Designing a minibinder against a Lactiplantibacillus plantarum CAP domain protein

The target was a CAP domain-containing protein from Lactiplantibacillus plantarum, or possibly one domain of it.

Target sequence: MQIENCIDSINSLRFDACLEDLVLDIPLCQMAKERNKENLDFYLENGNLDEHKINEVFPFYIRAPKEYKNTPIAEIEVLLIKNKNTLMKSLESNSKNRAVILNPLFSKIGISCLKFNDYIFFMIELS

The site centred on a target strand running through I73, A74 and E75, and the loop leading into it. Helices carrying E51, F60 and K96 lay nearby, as did a loop carrying L105 and F106.

The starting design was a 64-residue minibinder: RIEELFDEFRSNGYRVEKKSDNVYYVYDSDGDLAVYIYVDGDIGLSLYKSDADAISIVHDYMKR

The predicted pose of the binder on its target:
């Protein structure tokens, strides 16, 4: 799955809301990749994705890029079952995630996609 | 002062929980995690979890 297609779909939704495109940011993509890997590792170890426990084992501040110190980062985690749902259907059906994607305060995006068995793990970082 | 931020969250219906010396969790009215805050002096880093209203609260605080 190409992350550019995911970004294009998100930006199409933002365009419909009269918002500027989010610009791909390599540091945010690297953060998304690392945290997505941590979620997968946690899932394999514990059989769940308990957000509180994950952040105790894998603190987010270790993965935040140096360029973003003192800059808020929004993070969206999506777990899909292959052939059952799509990223955009998941984002649009969750009002909180949809509101984050459509927040005019953000201008940059990083995305990571990890496939494992029948699961697809997405991690999205916005700033 | 970070206590002003926590008071702002509380006045907007959020619950603030100290997890450690440097880490705070902010929960929305549904009990879901809204913000994970790491403090180093003041707010060093913040991670927003799917809550656009909480993002605005922290953004406004950080602009002061």

Its fourth strand paired with the target's strand, and its second helix lay against the neighbouring loops. All structures and binding outcomes here were computed, not measured. Each candidate made replacements in the incumbent, the best design so far, and was compared with it.

Candidate 1. With Y38W in the binder's third strand and D51Q in a loop, the design was predicted to bind worse. Binder Y38 had rested against target F60 and Y61, while binder D51 had only grazed target V100. Tryptophan may have been too bulky, but no reliable bound arrangement emerged to show which replacement mattered.

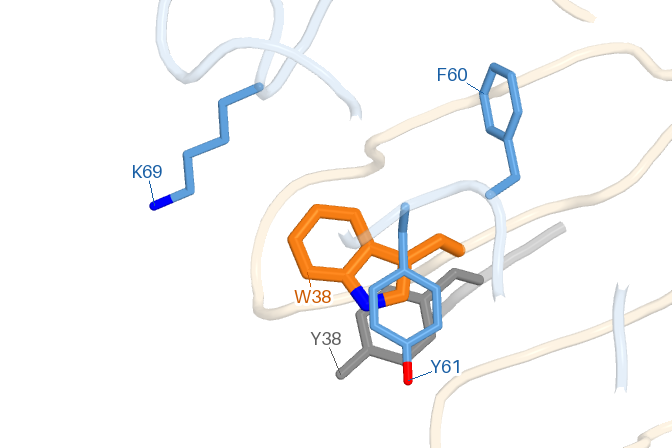
Y38W near target F60, Y61 and K69, with the old side chain gray, the new one orange and target residues blue. Throughout, dashed lines are the polar contacts of just the one model drawn; only those that persist from model to model count as bonds in the text.

Candidate 2. L47V in the fourth strand and K49V just beyond it left predicted binding about the same. Binder position 47 traded target F60, I73 and E75 for P72. Position 49 lost its salt bridges to target E75 and E77, but also escaped the like charge of target R35, so the effects may have offset each other.

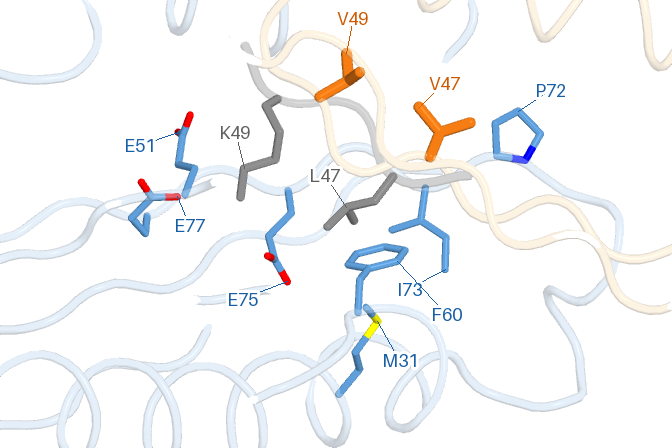
L47V and K49V among target E51, F60, P72, I73, E75 and E77.

Candidate 3. D51N made no real difference to predicted binding. Neutralising this binder loop residue removed its faint touch on target V100, and binder K49 lost its salt bridge to target E77. Neither seemed essential, and the starting design remained the incumbent.

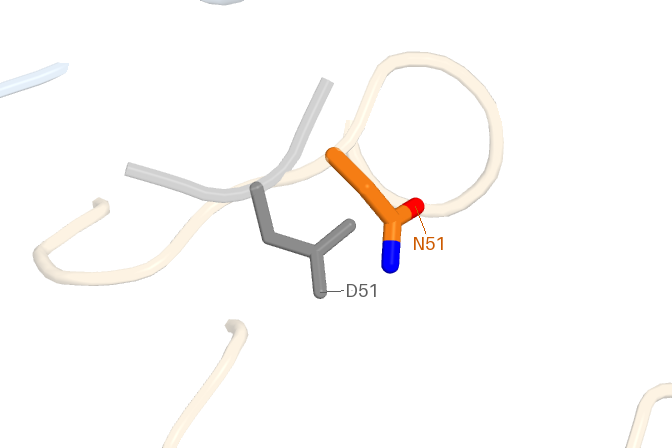
D51N, with no target residue close enough to be drawn.

Candidate 4. Y36R in the third strand and S46F in the fourth were together predicted to bind better, and both were carried forward. Binder R36 kept the tyrosine's packing against target N55 and F60 and added a salt bridge to target E51. Binder F46 merely brushed target F60 and I73, without the serine's backbone hydrogen bond to I73. The salt bridge was a plausible source of the gain, though the replacements were not separated.

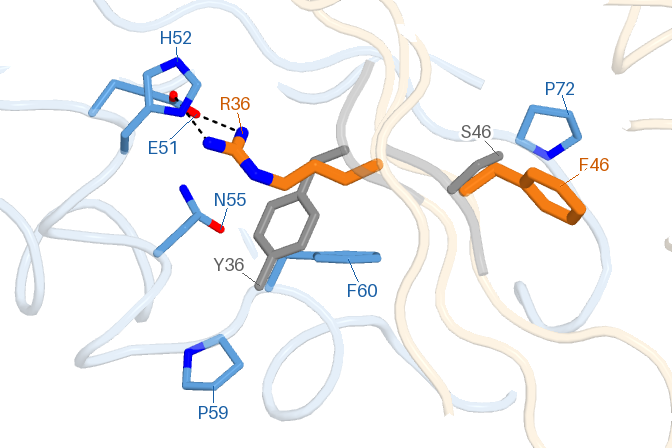
Y36R and S46F near target E51, H52, N55, F60 and P72.

Candidate 5. Restoring tyrosine through R36Y, along with Y48R in the fourth strand, gave a design predicted to bind worse. It removed the charge that paired with target E51 and placed one where binder Y48 had lightly touched target I73 and E75. The complex could not be modelled with confidence, leaving the cause open.

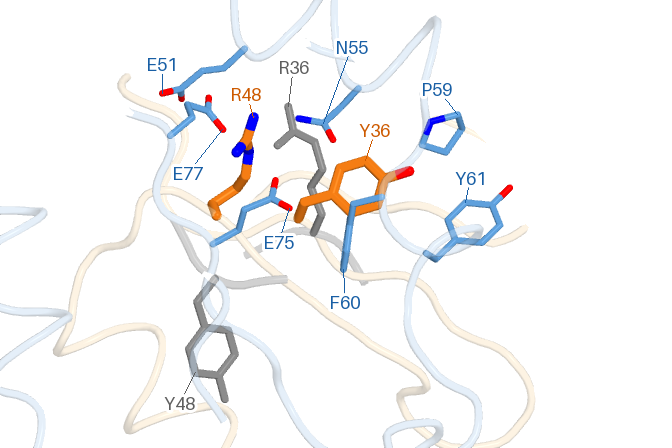
R36Y and Y48R near target E51, N55, F60, Y61, E75 and E77.

Candidate 6. Predicted binding held about level with L47T. The binder's leucine had packed against target I73, whereas the smaller, more polar threonine just reached I73 and E75. Binder Y25 gained contact with target H52, perhaps compensating. The replacement was not kept.

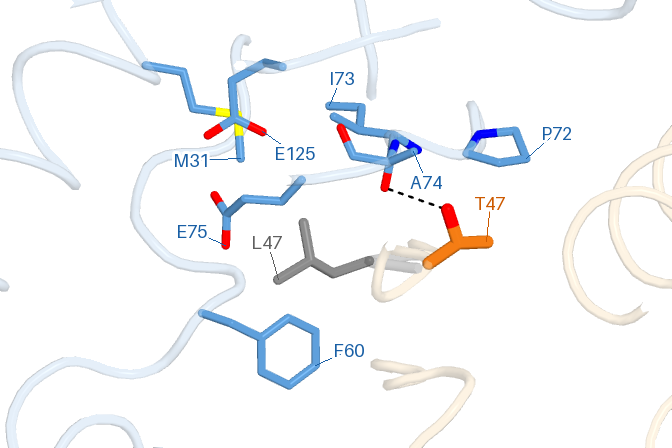
L47T among target M31, F60, I73, A74 and E75.

Candidate 7. L45M, also in the fourth strand, was predicted to bind about as well as the incumbent. Leucine had skimmed target Y68 and K69, and the longer, flexible methionine settled against target Y61, A64 and K69. Binder M62, however, lost target P72. More local packing brought no overall gain, and leucine stayed.

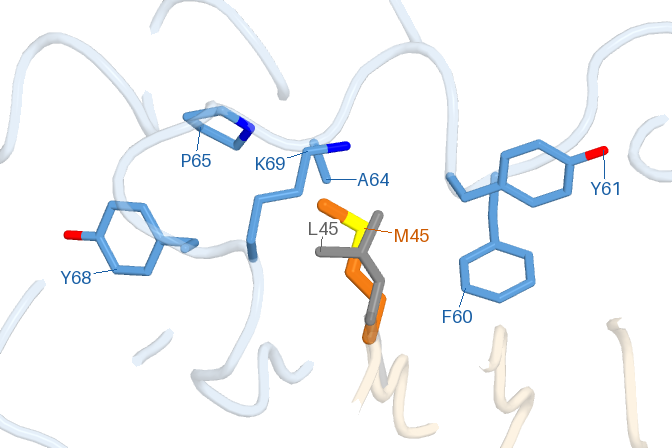
L45M near target F60, Y61, A64, Y68 and K69.

Candidate 8. I55T and H59T, both in the second helix, were predicted to make binding worse. Binder T55 still met target F106, while binder T59 kept target L105 but lost P72. Small polar side chains probably covered this hydrophobic patch less well, though neither replacement was tested alone.

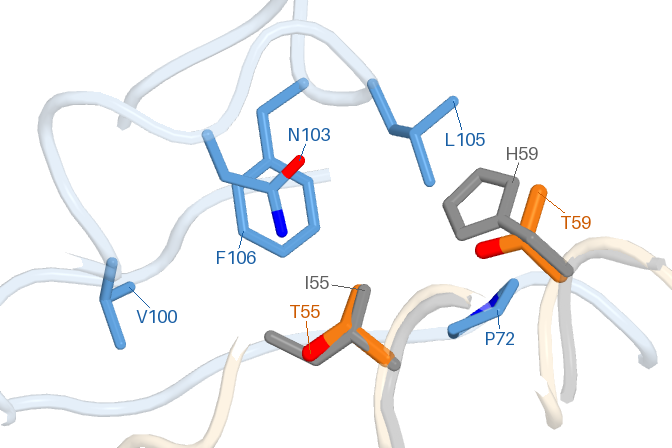
I55T and H59T facing target P72, V100, L105 and F106.

Candidate 9. The design carrying L47N and the loop replacement S50Y was predicted to bind worse. Binder position 47 moved from target I73 to F60, putting a polar amide against an aromatic ring. Binder Y50 stayed against target K96 but lacked the serine's hydrogen bond to N97. Either could have cost more than was gained from new hydrogen bonds between binder Y25 and Y38 and target N55.

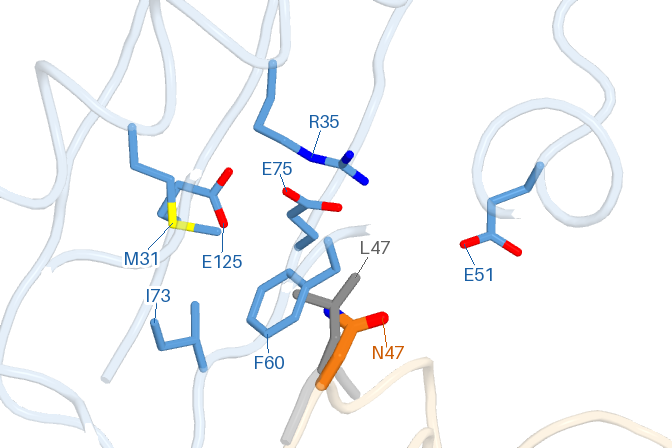
L47N among target M31, E51, F60, I73 and E75.

Candidate 10. I43G, in the loop before the fourth strand, left the binding prediction essentially unchanged. The binder's backbone hydrogen bond to target N70 faded to a slight touch, while binder Y48 gained packing against target I73. The isoleucine seemed dispensable in this setting, but it stayed.

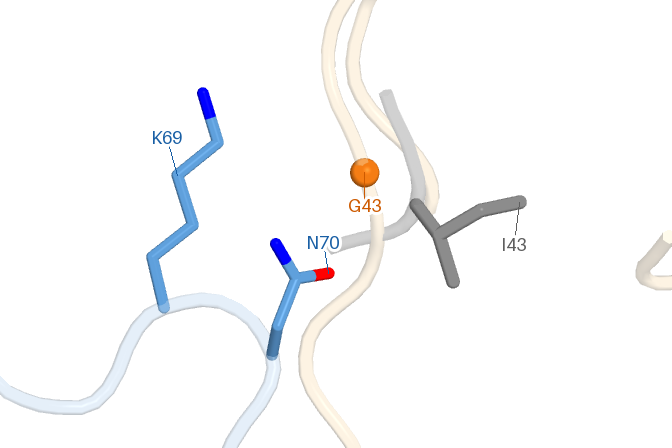
I43G beside target K69 and N70.

Candidate 11. R36K was predicted to bind much like the incumbent. The binder's lysine kept the salt bridge to target E51 and the packing against F60, though it lost N55 and came near positively charged R35. Either basic residue apparently served, and arginine remained.

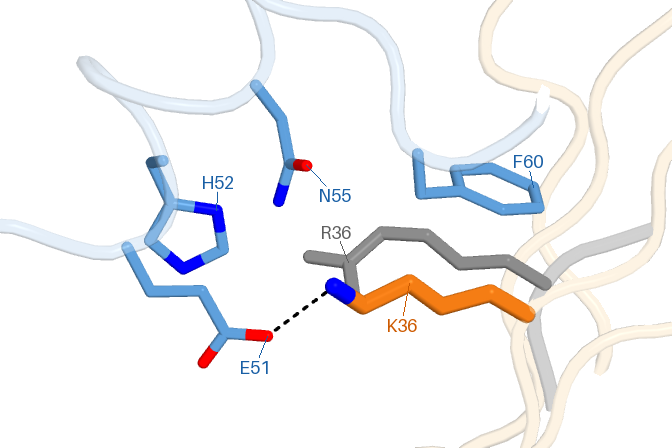
R36K near target E51, H52, N55 and F60.

Candidate 12. With D40E in a loop and Y48F in the fourth strand, the design was predicted to bind better and became the incumbent. Binder Y48 had only skimmed the target strand. F48 packed against target P72 and A74, and its backbone hydrogen-bonded to I73 and E75, restoring pairing seen in the starting design. Binder E40 made no lasting contact, where aspartate had grazed target K69. That pointed toward the more hydrophobic ring at 48, without isolating it.

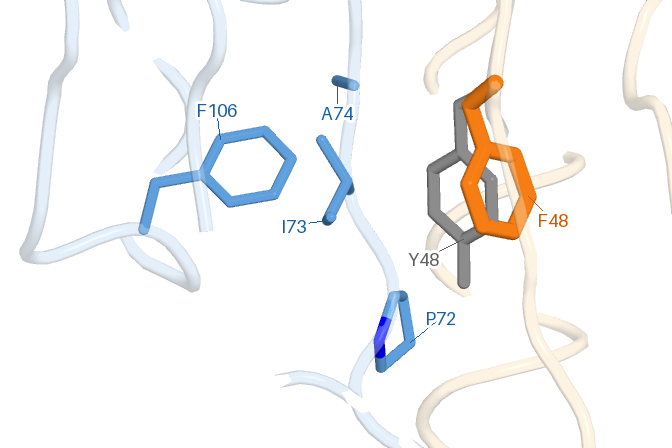
Y48F against target P72, I73, A74 and F106.

Candidate 13. F46D was predicted to bind far worse. In the incumbent, the backbone of binder F46 had hydrogen-bonded to target I73; with aspartate, no trustworthy placement was found. Aspartate favours strands poorly and is costly to bury, so it may have disrupted the pairing.

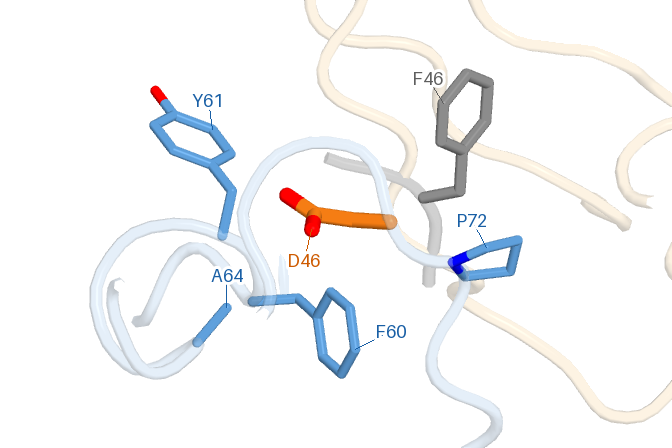
F46D near target F60, Y61, A64 and P72.

Candidate 14. Y61F, in the binder's second helix, was predicted to bind far better and was carried forward. Neither ring made steady contact with the target, so direct contacts did not explain the gain. Elsewhere, binder E40 gained a backbone hydrogen bond to target K69, binder F46 packed against target N70, and binder V58 against target P72, although binder S50 lost its hydrogen bond to target N97. Removing the hydroxyl may have improved the binder's internal packing and so repositioned its binding face.

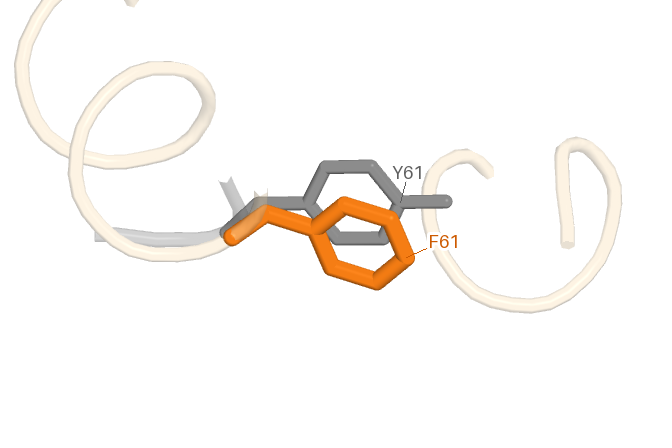
The binder's Y61F, with no target residue close enough to be drawn.

Candidate 15. The loop replacements D42N and S50R together were predicted to bind far worse. Binder position 42 lost its backbone hydrogen bond to target N70. Binder R50 packed against target K96 and N97, bringing a positive side chain beside a lysine. Binder E40, L45 and F46 also lost their respective contacts with target K69, F60 and N70. Either replacement could have unsettled the interface.

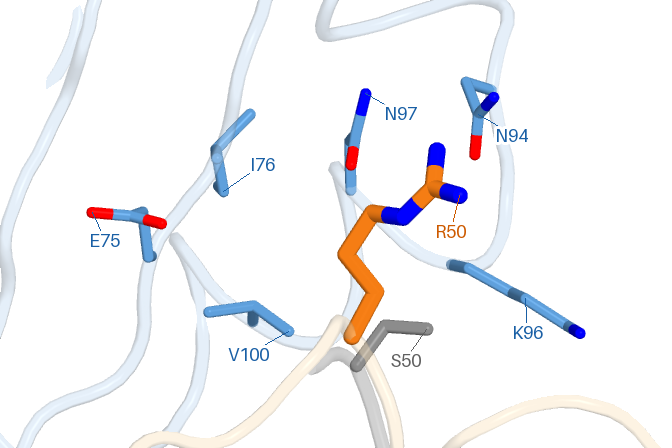
S50R near target E75, N94, K96, N97 and V100.

Candidate 16. Predicted binding was far worse with L47V and H59E. The binder's shorter V47 kept target F60 and E75 but lost M31 and I73. Binder E59 touched target P72 as well as L105, placing a charge on a nonpolar surface, and binder L45 lost target F60 and K69. Valine had been tolerated in candidate 2, which cast suspicion on the glutamate, although the incumbent had since changed.

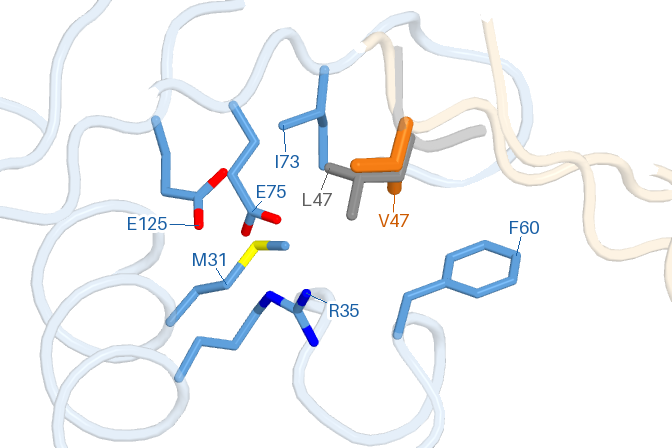
L47V among target M31, R35, F60, I73 and E75.

The best design overall was candidate 14, carrying Y36R, D40E, S46F, Y48F and Y61F. It was predicted to bind far better than the start, with a confidently modelled interface.

Final sequence: RIEELFDEFRSNGYRVEKKSDNVYYVYDSDGDLAVRIYVEGDIGLFLFKSDADAISIVHDFMKR

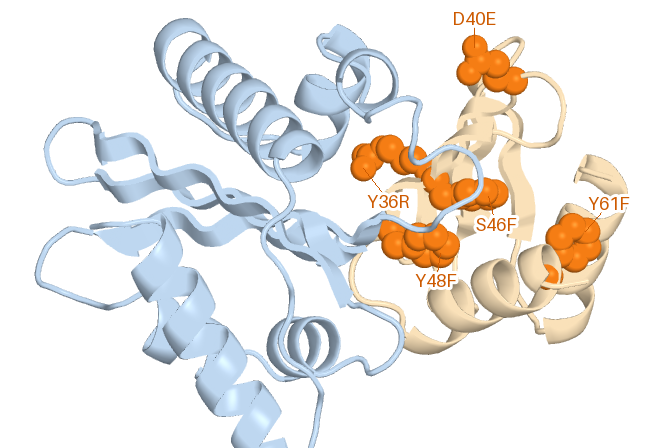
The whole final complex, with the target pale blue, the binder pale orange and side chains that differ from the start as orange spheres.

The predictions favoured a binder whose fourth strand paired with the target, through the backbones of binder G44, F46 and F48 and target N70, I73 and E75. Hydrophobic side chains accompanied that pairing: binder Y38 and L45 against target F60 and Y61, binder L47 against target M31, F60 and I73, and binder F48 over target P72 and A74. Positions 45 and 47 allowed some variation in earlier incumbents.

Around this core, the predictions favoured a basic residue at binder 36 facing target E51, and retaining binder I55 and H59 against target F106 and L105. Phenylalanine was preferred to tyrosine at binder 61, even without direct contact. The clearest thing to avoid was aspartate at binder 46. Paired replacements also suggested caution with bulky residues at binder 50, tryptophan at 38, arginine at 48, and small polar or acidic residues on the second helix's binding face.